# Mutating a nanobody against a Pseudoalteromonas glutaredoxin

The target was a glutaredoxin from Pseudoalteromonas, a member of a family of small redox proteins. Its binding site centred on a helix with acidic Glu16 and Glu17 near one end and nonpolar Leu19, Leu21 and Leu23 further along, flanked by strands carrying Tyr8 and His33.

Target sequence: MVKVALYYTPGCHLCEEALSLALCCVRESDILHQDILESEALVEKFQTSIPVLKSITTGKLLYWPFTQQQIQELVQEDGFNKNS

Starting nanobody sequence: QVQLQESGGGLVQAGGSLRLSCAASGSTSSLIRRGWYRQAPGKQRELLASILSYGREIYADSVKDRFTISRDNAKNTVYLQINSLKPEDTAVYYCNSLRWGTGGSLESYWGQGTQVTVSS

Computed backbone of the complex, before any changes:
């Protein structure tokens, strides 16, 4: 089941780093890869902030820079990780 | 469209070292990430190290001090130097390469794997 969306565009080196960090935390099949250039709305929203990760479950956003720890917390339930 | 071939595995005594190689052929100039994984019997495949298109290296904590990823772009080859080997490093080692795909999907390419066996 997809757990996160990665907003990116080809040629974005930080987006490559974000992908590789996410792959330390989740499987490739858990990541939805959304090229923002495919949507005028996404460009308007994210063109100056990619890479962005979004939890599919909660809708919470992480903006670059972020760490493996922050990604792990993002994919866990509701962002509170007291019992994991 | 991209073919990957690992080599350099084998039997080694604990404490020893190996250098694994992954040669790529085909359309390699747009690969965004090359990586090494391993899979021991009965376990899930685990990511060990990545090298990004611009040279940044990322390592799993479990191997950070013992493994080094590197590359030779002229040969389209990435390497994994594995030092201070332990019996628990016994696994099939796979290389992987990624490219952004059309419509936001990834293109993911895998080699066939090379066996590393560490004896005590």
């Amino acid at each position: 089941m997809v757990k996160v969306a990665l907003y990116y565009t080809p040629g974005c080196h930080l987006c490559e780093e974000a992908l590789s960090l996410a792959l330390c935390c989740v499987r490739e099949s858990d990541i939805l890869h959304q090229d923002i250039l495919e949507s005028e709305a996404l460009v308007e929203k994210f063109q100056t902030s990619i890479p962005v990760l979004k939890s599919i479950t909660t809708g919470k956003l992480l903006y670059w820079p972020f760490t493996q720890q922050q990604i792990q917390e993002l994919v866990q339930e509701d962002g509170f990780n007291k019992n994991s | 469209q991209v073919q990957l071939q690992e080599s350099g595995g084998g039997l080694v005594q604990a404490g020893g070292s190996l250098r694994l190689s992954c040669a790529a052929s085909g359309s390699t100039s747009s690969l965004i990430r090359r990586g090494w994984y391993r899979q021991a019997p009965g376990k899930q495949r685990e990511l060990l190290a990545s090298i990004l298109s611009y040279g940044r290296e990322i390592y799993a904590d479990s191997v950070k001090d013992r493994f080094t990823i590197s590359r030779d772009n002229a040969k389209n080859t990435v390497y994994l130097q594995i030092n201070s080997l332990k019996p628990e490093d016994t696994a099939v080692y796979y290389c992987n390469s990624l490219r952004w795909g059309t419509g936001g999907s990834l293109e993911s390419y895998w080699g066939q794997g090379t066996q590393v066996t560490v004896s005590s």

Residues are numbered sequentially along each chain, without an antibody numbering scheme. In the starting complex, the nanobody's CDR2 loop and framework Leu47 lay along the target helix, while CDR3 reached toward the strands. Each trial mutated the template, meaning the best design up to that point, and was compared with it. All structures and outcomes here are model predictions, untested by experiment.

## Trial 1: T28I

T28I scored level with the template and was not kept. Neither threonine nor isoleucine at this CDR1 position made a lasting contact with the target, so the added hydrophobic surface apparently had nothing to rest against.

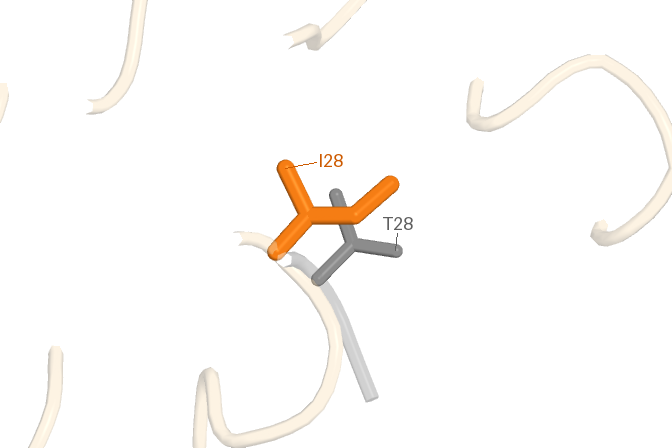
T28I, with no target residue near enough to draw; close-ups show the old side chain in gray, the new in orange and target residues in blue. Throughout, dashed lines are the polar contacts of just the one model drawn; the text counts only contacts that most of the models share.

## Trial 2: W100L

W100L was a far poorer predicted binder. In CDR3, Trp100 had packed against target Leu6, Tyr8, Pro10, Cys15, Glu16 and Leu19. With leucine, the nanobody could not be placed reliably on the target. The broad indole ring probably served as an anchor that a smaller side chain could not replace.

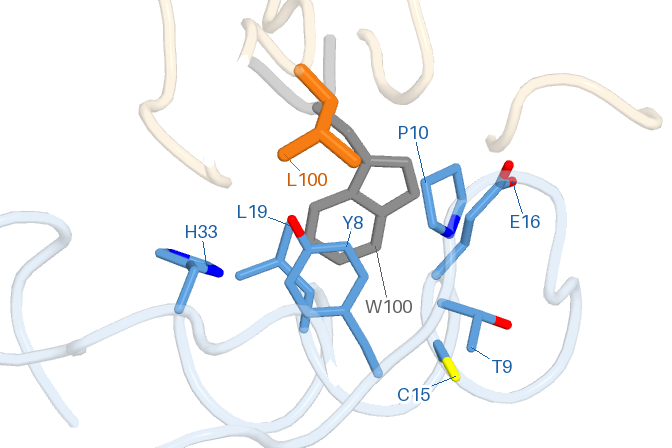
W100L with nearby target residues, including Tyr8, Pro10, Cys15 and Leu19.

## Trial 3: L106Y

L106Y scored below the template. Leu106 in CDR3 lay against target Leu19, Glu28 and His33. Tyrosine kept these neighbours and reached target Ile31, while binder Arg33 came to rest on target Leu23. The added contacts did not account for the decline.

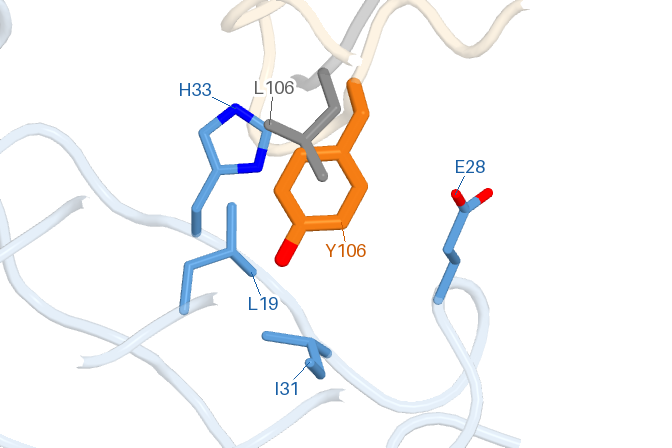
L106Y beside target Leu19, Glu28, Ile31 and His33.

## Trial 4: I32L + R56S

I32L + R56S gave a poorer predicted binder. In CDR1, Leu32 packed on target Glu16 as isoleucine had, but in CDR2, Ser56 gave up arginine's packing and salt bridge with target Glu17. Binder Arg33 gained contact with target Glu16, and Trp100 lost it. Neither mutation could be blamed separately.

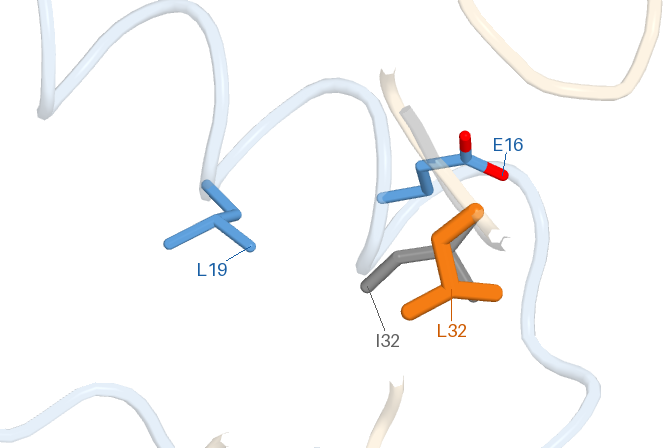
I32L near target Glu16 and Leu19.

## Trial 5: G104S

G104S scored far above the template and replaced it. Gly104 in CDR3 had only grazed the target. Serine packed on target Gln34 and hydrogen-bonded to Gln34, Glu38 and the backbone of Asp35, while its own backbone also bonded to Glu38. A small hydroxyl group, able to donate and accept hydrogen bonds, seemed well matched to this polar patch, even though binder Trp100 lost contact with target Leu6 and Glu16.

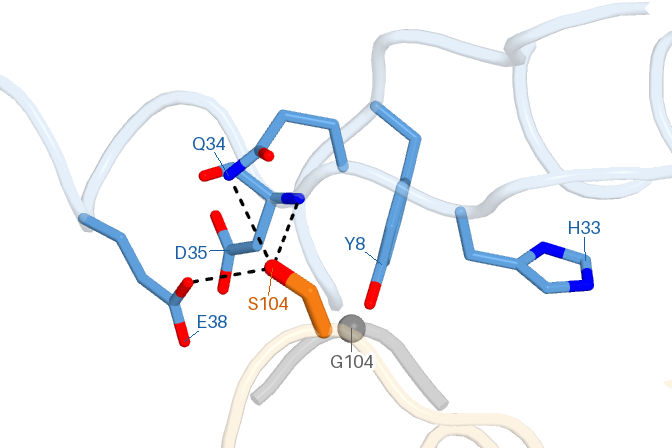
G104S among target Tyr8, His33, Gln34, Asp35 and Glu38.

## Trial 6: I58V

I58V was a better predicted binder and was carried forward. In the template, CDR2 Ile58 packed on target Glu17 and Leu21; valine packed on Ser20 and Leu21. Framework Asp61 also gained side-chain and backbone hydrogen bonds to target Gln68. Removing one carbon may have let this edge of the nanobody settle closer.

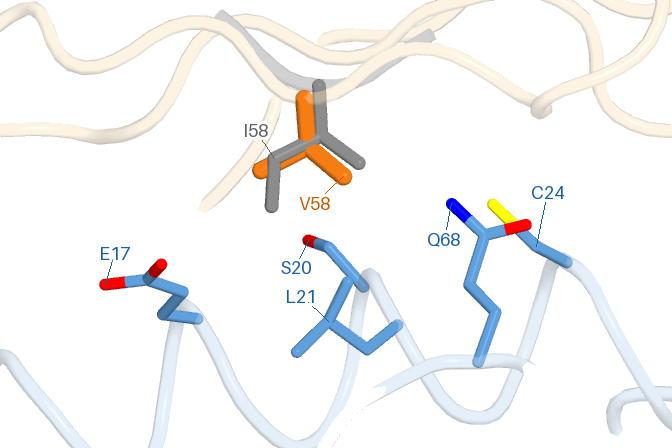
I58V with target Glu17, Ser20, Leu21, Cys24 and Gln68.

## Trial 7: S104D + S105Y

The CDR3 pair S104D + S105Y fell far below the template. Serine's network at position 104 disappeared, leaving aspartate with packing on target Leu32 and a backbone hydrogen bond to His33. Tyr105, like the serine before it, hardly met the target. Repulsion between Asp104 and target Asp35 and Glu38 was a plausible cause, although the tyrosine may have contributed.

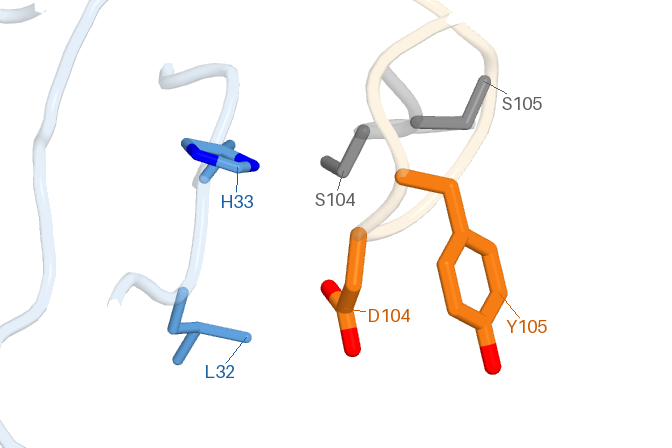
S104D + S105Y near target Leu32 and His33, with the old binder laid onto the new pose.

## Trial 8: Y54F

Y54F scored below the template. Phenylalanine preserved this CDR2 residue's packing on target His13 and Glu16 but lost the hydrogen bond to the His13 backbone. Since the side chains differ only by a hydroxyl, that group appeared to be useful here.

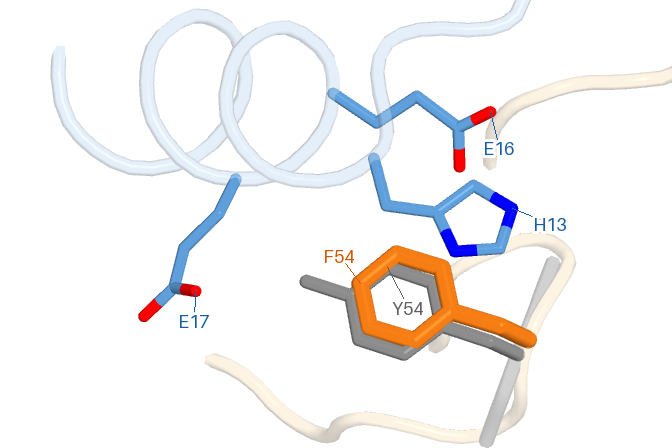
Y54F beside target His13, Glu16 and Glu17.

## Trial 9: V58I + L98Y

V58I + L98Y made a poorer predicted binder. In CDR3, Leu98 had only brushed the target, whereas tyrosine packed on target Leu23 and Glu28 and hydrogen-bonded to the latter. However, Ile58 lost valine's contact with target Ser20, and the bonds from binder Asp61 to target Gln68 vanished. This mirrored trial 6 and suggested that the reversion was at least partly responsible.

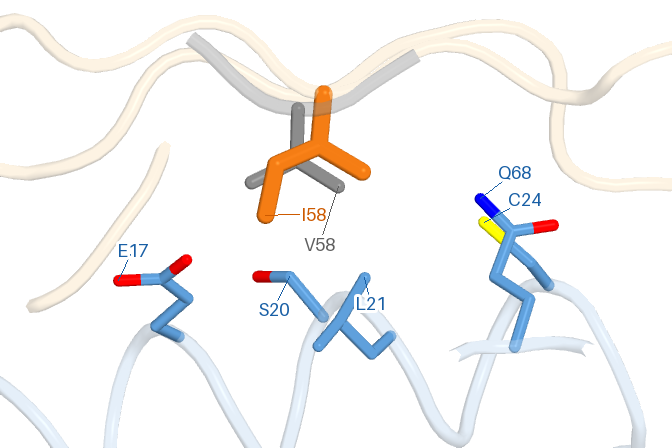
V58I with target Glu17, Ser20, Leu21, Cys24 and Gln68.

## Trial 10: R56G + Y59F

R56G + Y59F, both in CDR2, scored about the same as the template, which stayed in place. Glycine abolished the salt bridge to target Glu17, and binder Tyr54 lost some of its contacts. Phe59 retained the hydrogen bond to target Gln68, which came from the binder's backbone and needed no hydroxyl. The salt bridge thus seemed dispensable, at least in this combination.

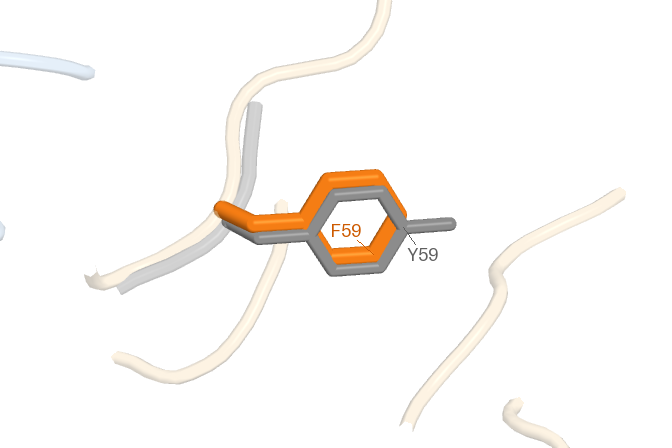
Y59F, with no target residue close enough to be drawn.

## Trial 11: R33G + L98V

R33G + L98V scored above the template and became the new one. Arg33 in CDR1 and Leu98 in CDR3 had both made only glancing contacts around target Leu23. Gly33 made no steady contact, and Val98 just skimmed target Leu19. The hydrogen bond from binder Ser50 to target Ser20, present at the start but absent from the preceding template, returned. Trimming bulk may have improved the fit against the helix, though the two mutations' shares were unresolved.

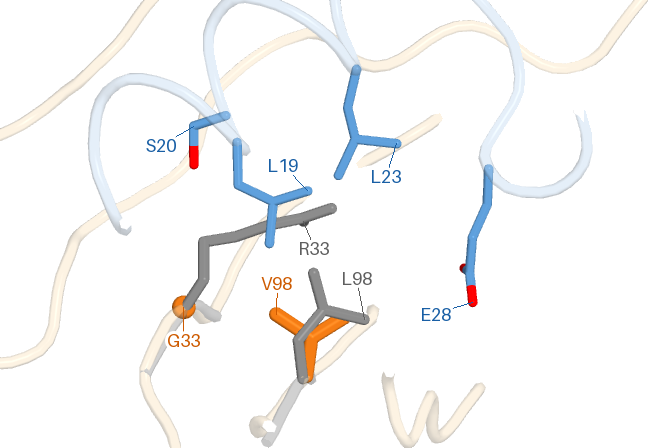
R33G + L98V near target Leu19, Ser20, Leu23 and Glu28.

## Trial 12: R56Y + S104I

R56Y + S104I was a much poorer predicted binder. Tyr56 packed on target Glu17 without a salt bridge. Ile104, lacking a hydroxyl, traded serine's network for packing on target Leu32 and a backbone bond with His33. Binder Ser50 and Ser53 also lost their hydrogen bonds to the helix. Given the tolerance of glycine at 56, position 104 was the likelier cause.

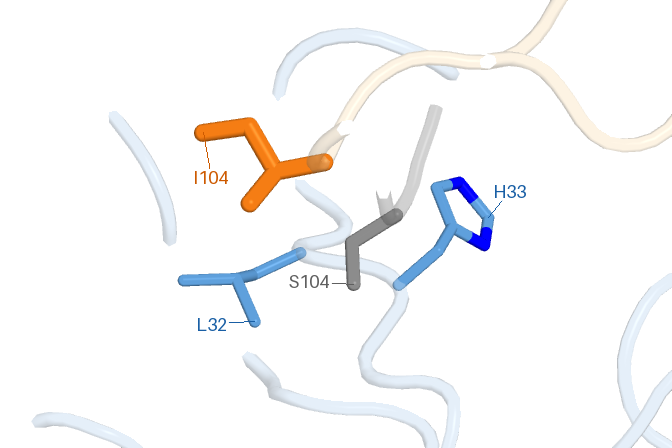
S104I near target Leu32 and His33, with the old binder laid onto the new pose.

## Trial 13: S53R + R56N

With S53R + R56N, the design scored far below the template. CDR2 Ser53 had hydrogen-bonded to target Glu16 through both side chain and backbone; arginine substituted a salt bridge. Asn56 replaced the salt bridge to target Glu17 with a hydrogen bond. Binder Tyr54 lost its bond to target His13, and Trp100 its packing on target Pro10, suggesting a disturbance beyond the mutated sites.

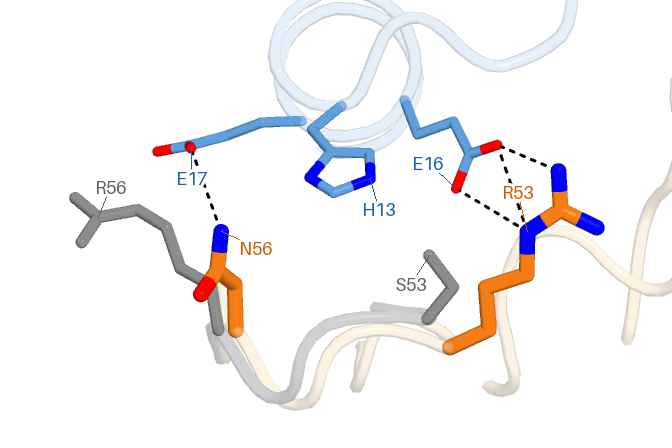
S53R + R56N facing target His13, Glu16 and Glu17.

## Trial 14: S108E

S108E left the predicted binding essentially unchanged and was not adopted. Ser108 in CDR3 had hydrogen-bonded to target Glu28. Glutamate packed against that residue instead, bringing like charges together. The absence of a clear penalty suggested that this contact mattered little.

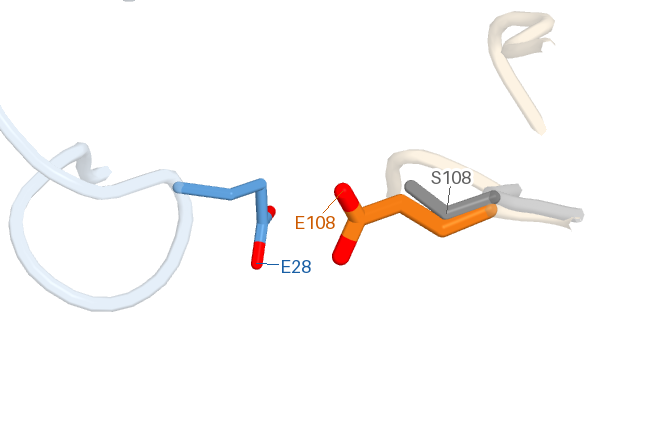
S108E next to target Glu28.

## Trial 15: S53K

S53K was a far poorer predicted binder. Like arginine, lysine exchanged serine's hydrogen bonds to target Glu16 for a salt bridge. Binder Trp100 gained contacts with target Glu16 and His33 but left Pro10, and binder Ser50 lost its bond to target Ser20. Made alone, this mutation suggested that a short, snug polar residue suited the position better than a long, oppositely charged one.

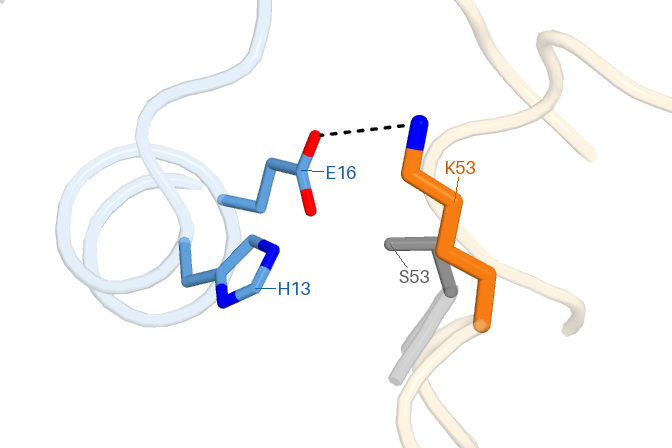
S53K beside target His13 and Glu16.

## Trial 16: W100L

On the updated template, W100L scored far below its parent. Tryptophan had covered target Tyr8, Pro10, Cys15 and Leu19, while leucine reached only Tyr8. Binder Ser50, Ser53 and Ser104 each lost hydrogen bonding as well. As in trial 2, the large ring appeared to hold the wider interface in place.

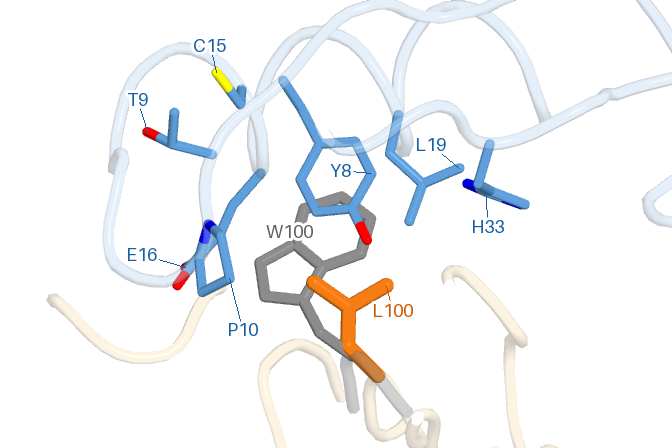
W100L on the updated template, with target residues including Tyr8, Pro10, Cys15 and Leu19.

## Trial 17: S50G

S50G produced a much poorer predicted binder. Removing this CDR2 side chain eliminated the hydrogen bond to target Ser20. Over in CDR3, Ser104 also lost its contacts with target Gln34 and Asp35, so the polar group at 50 may have helped position the whole nanobody.

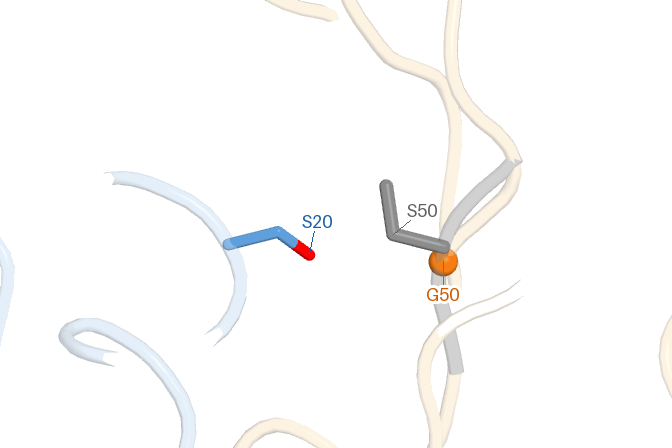
S50G opposite target Ser20.

## Trial 18: S50L + S104R

S50L + S104R scored far below the template. Leu50 packed on target Ser20 but could not hydrogen-bond to its hydroxyl. Arg104 kept a bond to target Gln34 and engaged Leu32 and His33, yet lost serine's bonds to Asp35 and Glu38 despite its complementary charge. Either mutation, or both, could have caused the drop.

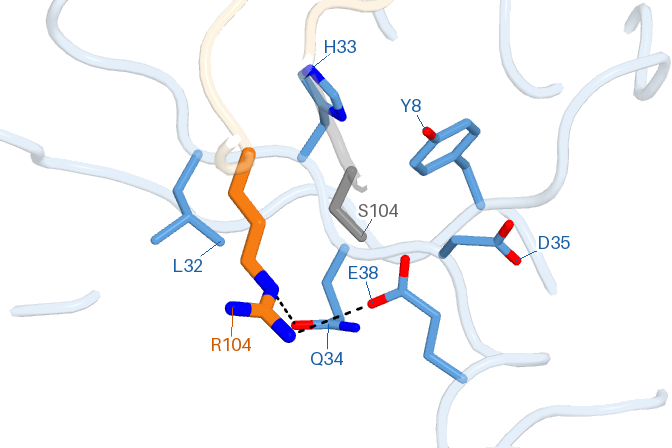
S104R among target Tyr8, Leu32, His33, Gln34, Asp35 and Glu38.

## Trial 19: S50N

S50N scored on a par with the template, which was retained. Asparagine's amide took over serine's hydrogen bond to target Ser20. Set beside glycine and leucine, it suggested that hydrogen bonding mattered more here than exact size.

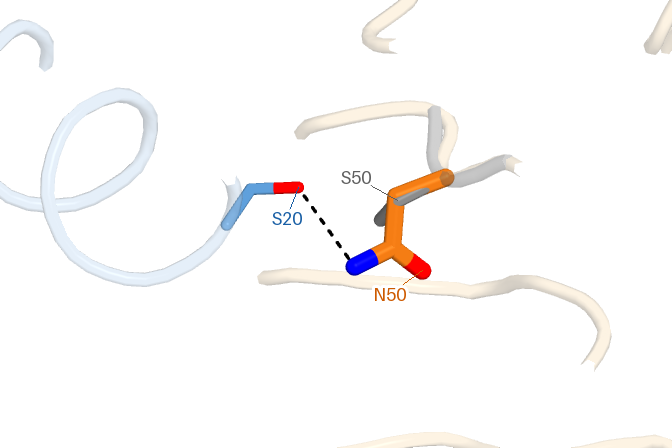
S50N opposite target Ser20.

## The best design

The best design came from trial 11 and carried R33G + I58V + L98V + G104S. It was a far better predicted binder than the starting nanobody, with a confidently modelled interface.

Final nanobody sequence: QVQLQESGGGLVQAGGSLRLSCAASGSTSSLIGRGWYRQAPGKQRELLASILSYGREVYADSVKDRFTISRDNAKNTVYLQINSLKPEDTAVYYCNSVRWGTGSSLESYWGQGTQVTVSS

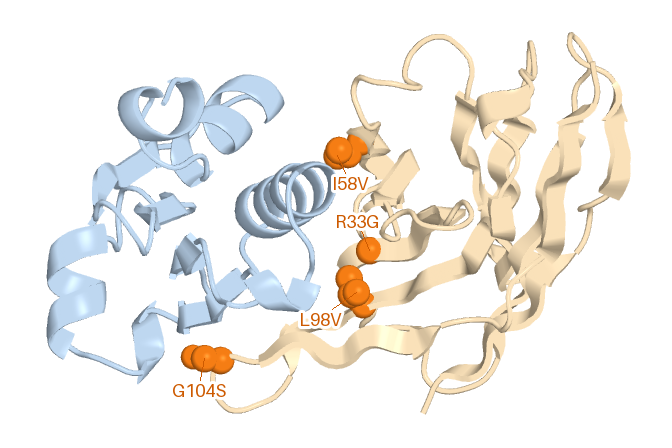
The final complex, with the target in pale blue, the binder in pale orange and side chains that differ from the start as orange spheres.

## What the target wants from a binder

The predictions favored a large aromatic anchor supported by small polar side chains. Binder Trp100 covered the target surface formed by Tyr8, Pro10, Cys15 and Leu19. Binder Ser104 bonded to target Gln34, Asp35 and Glu38. Along the helix, target Glu16 was best served by serine at binder position 53, target Ser20 by serine or asparagine at 50, and target His13 by a tyrosine with its hydroxyl at 54.

Elsewhere on the binder, modest size was favored: valine at 58, leucine over tyrosine at 106, and glycine at 33 together with valine at 98. Binder positions 28 and 108 tolerated the changes tried, as did 56 and 59 in one pairing.

The predictions argued against shrinking the anchor, removing the polar group at 50, or placing long basic residues at 53. Every design that replaced Ser104 also scored far lower, though each carried a second mutation. On this partly acidic surface, adding positive charge was no substitute for well-placed hydrogen bonds.